# Substitutions in an antibody Fv against a HypC/HybG/HupF chaperone

The target is a bacterial HypC/HybG/HupF family hydrogenase formation chaperone.

Target sequence (residues unprefixed): MCLSIPSQVVELHAGQESVTVDTMGVKRKVSSHLMSEPLALGDYVLIHIGFVMNKIDKADALESLALYQEIVEKLEQEENVS

Starting Fv (heavy chain H: and light chain L:, each numbered sequentially): VH: QVQLQESGPGLVKPSETLSLTCTVSGFSIIFAVWHWVRQAPGKGLEWLGVIDDLETTNYNTPFTSRLTISVDTSKNQFSLKLSSVTAADTAVYYCARERNFAMAHWGQGTLVTVSS VL: EIVLTQSPDFQSVTPKEKVTITCRASQSVYNALHWYQQKPDQSPKLLIKHTTKLVSGIPSRFSGSGSGTDFTLTINSLEAEDAATYYCQQTFDFPPTFGQGTKLEIK

Folding the sequences together gives this model.
């Protein structure tokens, strides 16, 4: 399963079914066409290859981001060892 | 250590289907996002499409009617099929692993020539 | 689709010189811009991700700068082994696209 990294909505594209999200400092434009509810600035979402899957609450998003960063750091250490 | 290797026929006849497989070692295919990119001789890089472990795909617009990307998790492989090929599809085909939104690991590439 | 235009298409350079390669996007890609090096008969190699982040194992003479629509790859003191074609790539919006490439040769 691909790990979905929590992303934060930083721009709404009025009249389009898309938003710009920030994922750990990287901006991406993603489709919101699957969302049944409107997105707002500051919302945390899970992204799946170019589109929003669902909205998640802030506390869960921040916990997941902290865990993801810890996992990435460990994987990078293992890759660099060889 | 992540390694990718493309395999498949180097020669394909016009109107037939180009079929390639990328074998991934050192990393499970279900933990990443996988791309196909090609490069015609003497030309630049052209993105073809992407697939993840949920089999969600996104294909470059000119290829949406001809391109299929699939995964085989039991063999740790993902594949490309491009139908109705012409000489314009002659290229080196690369598979690549996305990491942090950039293509961090690339296969060696395999030349596919479309000729009679 | 976002078009990336690199400049120059080709440059012949002397070792030890500073080299700059530019990449201009047809619309803002924010910081979702990456640089690759491709030597003859080799696969592309990621040099810089997210505009400025040097990839582990890449020499510190490589650096990236810019934002939005204007980006630069800099090689501070060119080495002979840096003769290659360089590509920028954006991953802000689908489809991901590459610049046309900049070929560097050693004089």
């Amino acid at each position: 399963m691909c790990l979905s990294i929590p992303s934060q909505v930083v721009e709404l594209h009025a009249g389009q079914e898309s938003v710009t999200v920030d994922t750990m400092g990287v901006k991406r434009k993603v489709s919101s066409h699957l969302m049944s509810e409107p997105l707002a600035l500051g919302d945390y979402v899970l992204i799946h290859i170019g589109f929003v899957m669902n909205k998640i609450d802030k506390a869960d998003a921040l916990e997941s981001l902290a865990l993801y960063q810890e996992i990435v750091e460990k994987l990078e250490q293992e890759e660099n060892v060889s | 250590q992540v390694q990718l290797q493309e395999s498949g026929p180097g020669l394909v006849k016009p109107s037939e289907t180009l079929s390639l497989t990328c074998t991934v070692s050192g990393f499970s295919i279900i933990f990443a996002v996988w791309h196909w990119v090609r490069q015609a001789p003497g030309k630049g890089l052209e993105w073809l499409g992407v697939i993840d472990d949920l089999e969600t795909t996104n294909y470059n617009t000119p290829f949406t009617s001809r391109l299929t990307i699939s995964v085989d998790t039991s063999k740790n492989q993902f594949s490309l099929k491009l139908s109705s090929v012409t000489a314009a599809d002659t290229a080196v085909y690369y598979c690549a692993r996305e990491r942090n939104f950039a293509m961090a690991h690339w296969g060696q590439g395999t030349l596919v020539t479309v000729s009679s | 689709e976002i078009v990336l235009t690199q400049s120059p298409d080709f440059q012949s350079v002397t070792p030890k010189e500073k080299v700059t390669i530019t990449c201009r996007a047809s619309q803002s890609v924010y910081n979702a811009l990456h640089w690759y090096q491709q030597k003859p008969d080799q696969s592309p190699k990621l040099l810089i991700k997210h505009t400025t982040k040097l990839v582990s194992g890449i020499p510190s003479r490589f650096s990236g700068s810019g934002s939005g629509t204007d980006f630069t790859l800099t090689i501070n003191s060119l080495e002979a082994e840096d003769a290659a074609t360089y590509y920028c790539q954006q991953t802000f919006d689908f489809p991901p696209t590459f610049g046309q490439g900049t070929k560097l040769e050693i004089k």

All complexes are modelled, and all binding outcomes are predicted rather than measured.

## Trial 1: L:Y30R

With L:Y30R, the Fv is predicted to bind far less readily. The CDR-L1 tyrosine hydrogen-bonds to target E11 and lies against K27. Arginine may be unwelcome beside that lysine, but the variant cannot be placed reliably, so its contacts are unknown. The starting design remains the baseline.

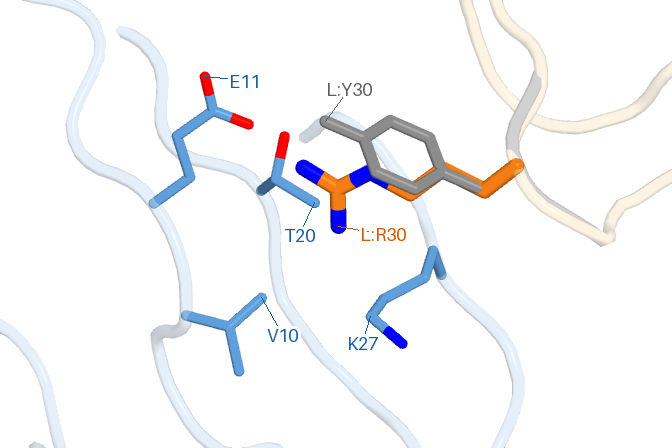
L:Y30R laid onto the earlier pose near target E11 and K27, with the old side chain gray, the new one orange and target residues blue. In every panel, a dashed line is a polar contact in that particular model; the text goes by what most predictions agree on, which may be fewer bonds.

## Trial 2: H:N100F

Of the baseline and the H:N100F variant, the better predicted binder is the variant. The CDR-H3 asparagine only grazes target E76, whereas phenylalanine rests against M24, probably burying more nonpolar surface. This becomes the baseline.

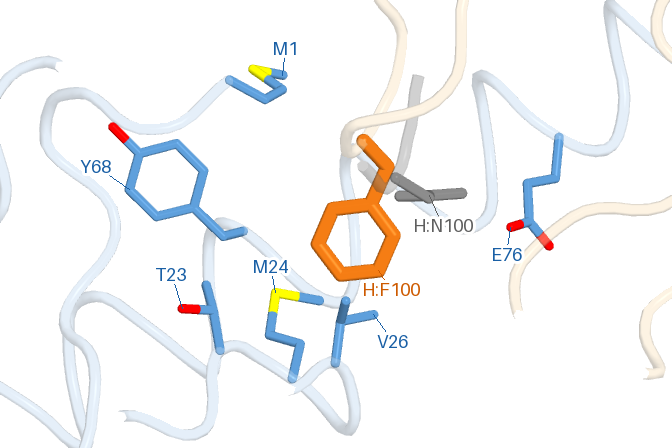
H:N100F with target M24, V26, Y68 and E76.

## Trial 3: H:D52P

The computed outcome of H:D52P is a large loss of binding. The CDR-H2 aspartate sits against target L3 and I49, while proline holds no lasting contact. H:D53 gains a hydrogen bond to target H48, but H:T56 loses its own, along with its packing against H48 and I49. Proline seems to disturb the surrounding loop here, and it is dropped.

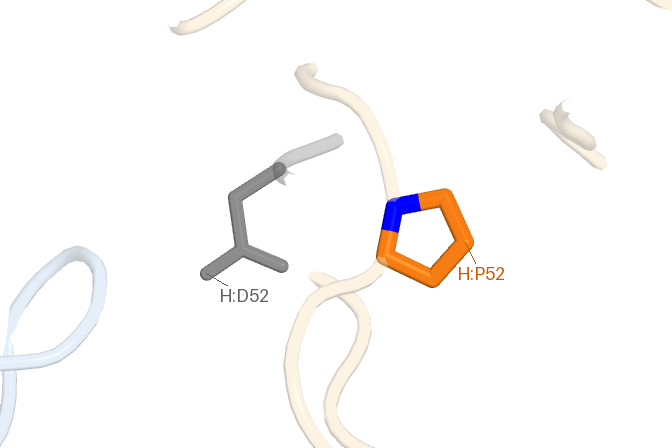
H:D52P, with the old binder laid onto the new pose.

## Trial 4: H:F100W+L:K49N

Introduced together, H:F100W+L:K49N are a predicted setback. Tryptophan keeps target M24 and reaches V72, but the light-chain framework loses its salt bridge to E76, and H:R99 leaves target L75. The lost charge pair is a plausible cause, though the larger ring could also cost something. Neither is kept.

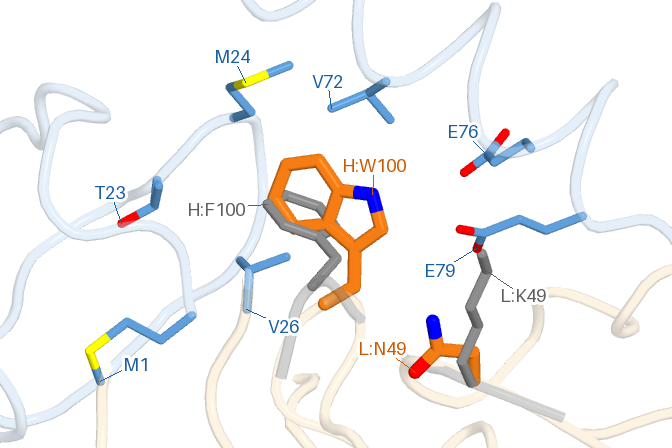
H:F100W+L:K49N with target M24, V72 and E76.

## Trial 5: L:D93Y

For L:D93Y, predicted affinity falls steeply. Tyrosine still touches target K29 but cannot replace the CDR-L3 aspartate's salt bridge. L:F94 also leaves target I49 and G50, although H:N58 picks up I49. Contact alone apparently does not satisfy K29, and the aspartate stays.

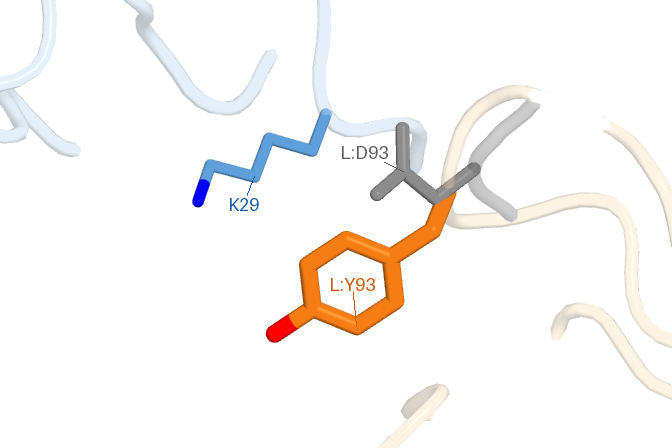
L:D93Y beside target K29.

## Trial 6: H:D53G+L:Y30G

Carrying H:D53G+L:Y30G, the Fv is expected to bind less readily. Either residue at H:53 only brushes target L3. Removing the tyrosine, however, gives up target E11 and K27, and the salt bridge from L:D93 to K29 goes too. That makes L:Y30G the likelier cause, and the baseline stands.

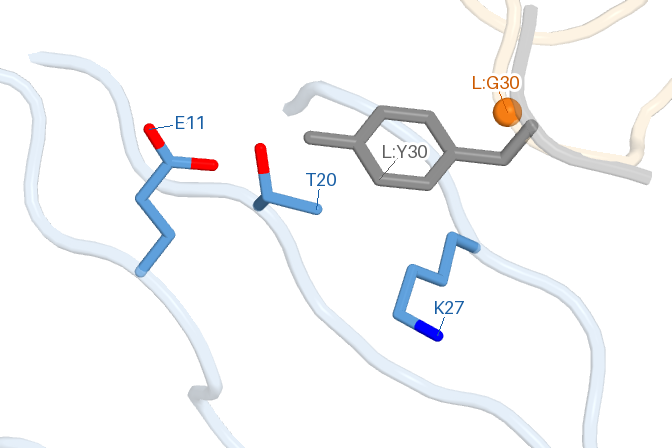
L:Y30G with target E11, T20 and K27.

## Trial 7: H:N58L+L:A32N

Between the baseline and H:N58L+L:A32N, the prediction favors the variant. Both original residues make only glancing contact. Leucine now packs against target I49, a natural hydrophobic partner, while asparagine meets V26 and hydrogen-bonds to the K27 backbone. Together these seem to outweigh H:T56 losing I49 and L:F94 losing I49 and G50. Both carry forward.

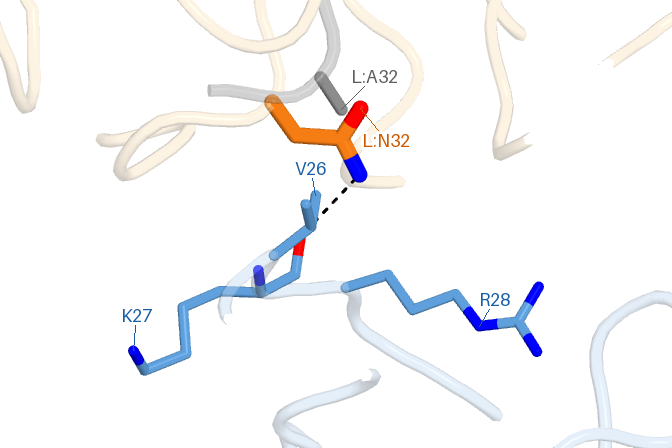
L:A32N with target V26, K27 and R28.

## Trial 8: H:F31T+H:V33I+L:N32S

The modelled outcome of H:F31T+H:V33I+L:N32S is essentially no change. The heavy chain loosens on target M1 and loses a faint contact with I49. Serine gives up V26 but preserves the hydrogen bond to the K27 backbone, which may be what counts at L:32. The baseline is retained.

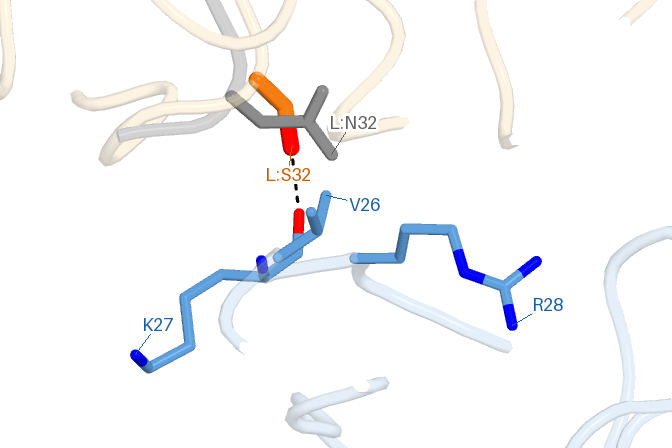
L:N32S with target V26, K27 and R28.

## Trial 9: H:D52A+L:Y30S

In this binder, H:D52A+L:Y30S is a setback for predicted binding. The smaller residues still touch target I49 and K27, respectively, but lose the hydrogen bonds to H48 and E11. CDR-H2 contacts reshuffle, with H:D53 taking up H48, and L:D93 again loses its salt bridge. These polar losses probably contribute, and the pair is discarded.

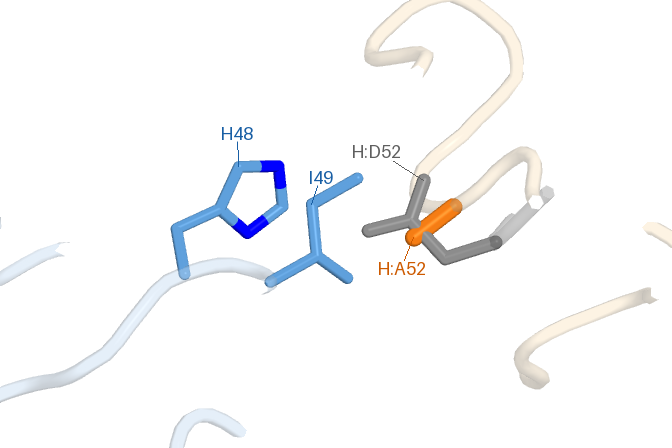
H:D52A with target H48 and I49.

## Trial 10: H:D53K+H:R99S+L:F92V

For H:D53K+H:R99S+L:F92V, computed affinity falls. Lysine finds no stable partner, while serine gains a hydrogen bond to target E79. Valine keeps the backbone pairing with K29 but packs only against R28, where phenylalanine also covers T20, K27 and K29. That smaller footprint may explain the decline, even with L:Y30 taking over T20. None is kept.

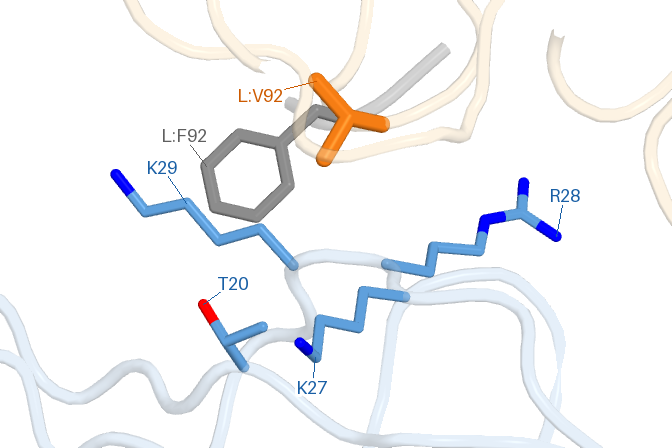
L:F92V with target T20, K27, R28 and K29.

## Trial 11: H:L54I+H:H105Y

With H:L54I+H:H105Y, the Fv is predicted to bind much as before. Isoleucine meets target H48 as leucine does, and tyrosine merely skims E79. H:T56 regains target I49 without evident benefit, and the baseline stays.

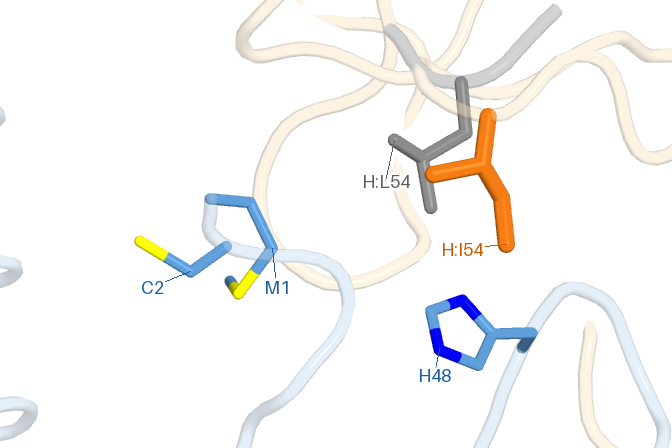
H:L54I with target M1, C2 and H48.

## Trial 12: L:N32L+L:S56G

Of the baseline and L:N32L+L:S56G, the baseline is by far the better predicted binder. Leucine packs against target V26 and R28, but its side chain cannot hydrogen-bond to the K27 backbone. Glycine only grazes E79 and N80. Since serine was tolerated, L:32 appears to suit a compact polar residue, though an effect of the glycine cannot be excluded.

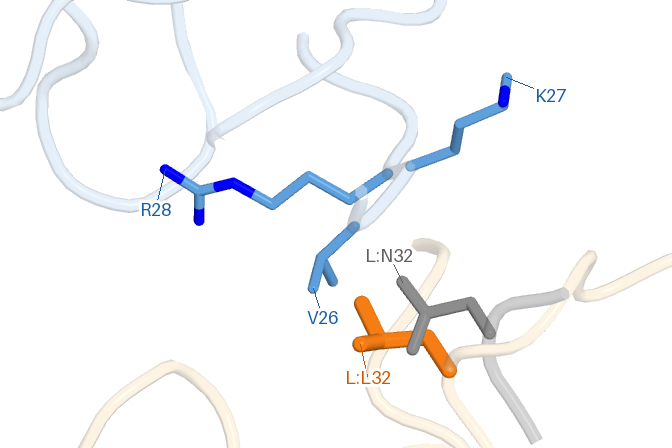
L:N32L with target V26, K27 and R28.

## Trial 13: H:F31I+L:T91W

The predicted outcome of H:F31I+L:T91W is about neutral. H:31 trades target M1 for Y68, and tryptophan packs against R28 while hydrogen-bonding to it through its own backbone. Further contacts appear elsewhere, so the contacts do not explain the level result. The baseline is unchanged.

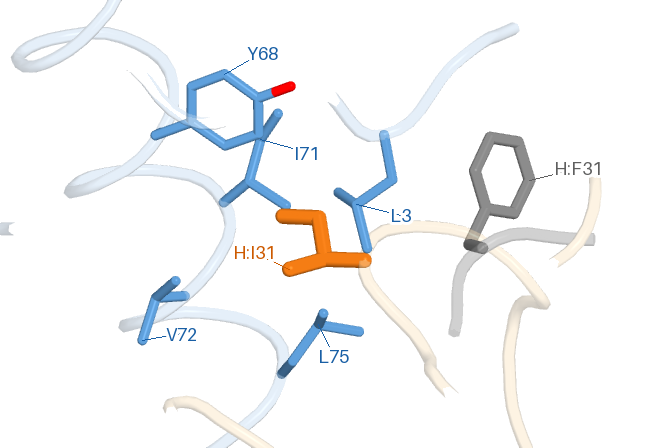
H:F31I near target L3, Y68 and I71, with the old binder laid onto the new pose.

## Trial 14: H:F31N+H:R99I+H:A104L

Introduced together, H:F31N+H:R99I+H:A104L greatly improve predicted binding. H:31 moves from target M1 to L3. Isoleucine replaces a loosely engaged arginine and settles against V72 and L75, while leucine reaches E76 from a previously idle position. H:Q1 and H:V2 also engage the target's tail at E78, E79 and V81. Better nonpolar packing along the helix is a reasonable explanation, but no substitution is isolated. All three enter the baseline.

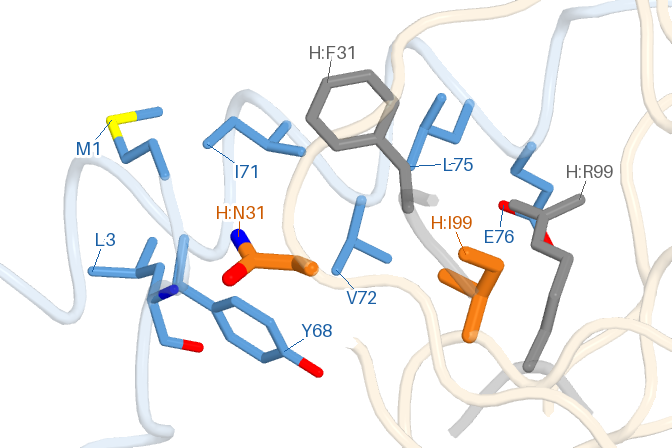
H:R99I+H:F31N with target M1, L3, V72 and L75.

## Trial 15: H:D52P+H:T56I+L:V55Q

For H:D52P+H:T56I+L:V55Q, modelled affinity stays about level. Proline gives up target H48 and I49, and H:D53 again takes up H48. Isoleucine keeps F51 and adds M53, while glutamine scarcely reaches E76. Proline may cost less than in trial 3 because H:56 now has no hydrogen bond to lose, or the added packing may offset it. The baseline holds.

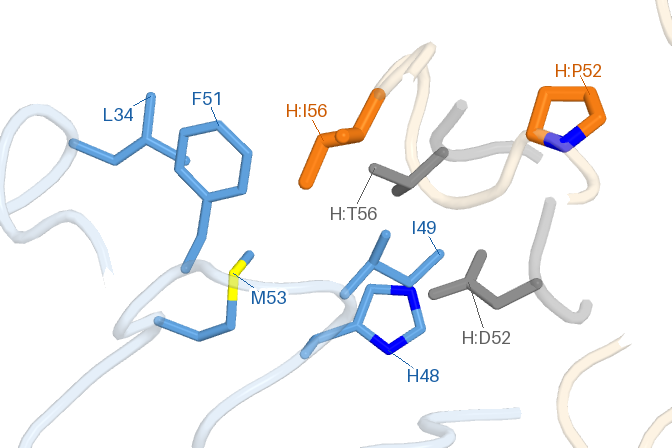
H:T56I+H:D52P with target H48, I49, F51 and M53.

## Trial 16: H:D52Q+H:F100K+L:H50M

With H:D52Q+H:F100K+L:H50M, the Fv is predicted to bind far less readily. In the baseline, H:F100 nestles among target T23, M24, V26, Y68 and V72. Lysine holds none of them, presumably because its charge suits this largely nonpolar site poorly. Glutamine loses the hydrogen bond to target H48, while methionine keeps V26. The pose shifts, H:Q1 and H:V2 lose contacts with the target's tail, and the variant is dropped.

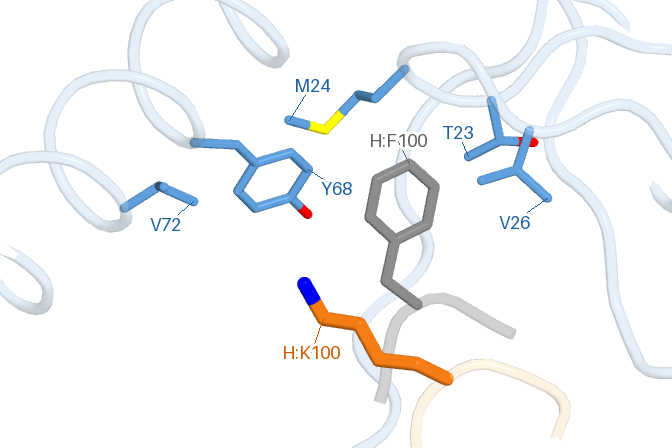
H:F100K with target T23, M24, V26, Y68 and V72.

## The resulting design

The best design comes from trial 14 and is predicted to bind far better than the start, with a confidently modelled interface. It carries H:F31N+H:N58L+H:R99I+H:N100F+H:A104L+L:A32N.

Final sequence: VH: QVQLQESGPGLVKPSETLSLTCTVSGFSIINAVWHWVRQAPGKGLEWLGVIDDLETTLYNTPFTSRLTISVDTSKNQFSLKLSSVTAADTAVYYCAREIFFAMLHWGQGTLVTVSS VL: EIVLTQSPDFQSVTPKEKVTITCRASQSVYNNLHWYQQKPDQSPKLLIKHTTKLVSGIPSRFSGSGSGTDFTLTINSLEAEDAATYYCQQTFDFPPTFGQGTKLEIK

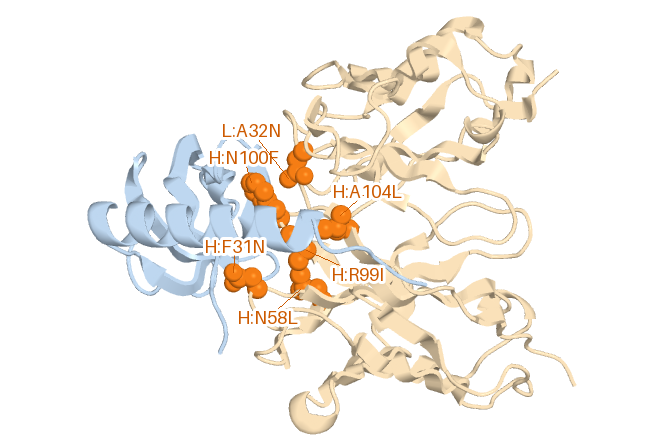
The final complex, with the target pale blue, the binder pale orange and side chains that differ from the start as orange spheres.

## What this target wants

The predictions favor hydrophobic packing from the heavy chain. Phenylalanines at H:100 and H:101 cover the target around T23 and V26, and H:F100 is the only gain shown by a single substitution. Aliphatic residues at H:99 and H:104 against target V72, L75 and E76, and leucine at H:58 against I49, are favored within their combinations.

From the light chain, the predictions favor specific polar partners alongside aromatic packing: L:Y30 for target E11, a compact hydrogen-bonding residue at L:32 for the K27 backbone, L:F92 across K27 to K29, an acid at L:93 for K29, and probably L:K49 for E76.

They argue against replacing L:Y30 or breaking those salt bridges and, from combined substitutions, against lysine at H:100, leucine at L:32 and valine at L:92. H:D52 is safest left beside target H48 and I49, although the cost of replacing it depends on the accompanying residues.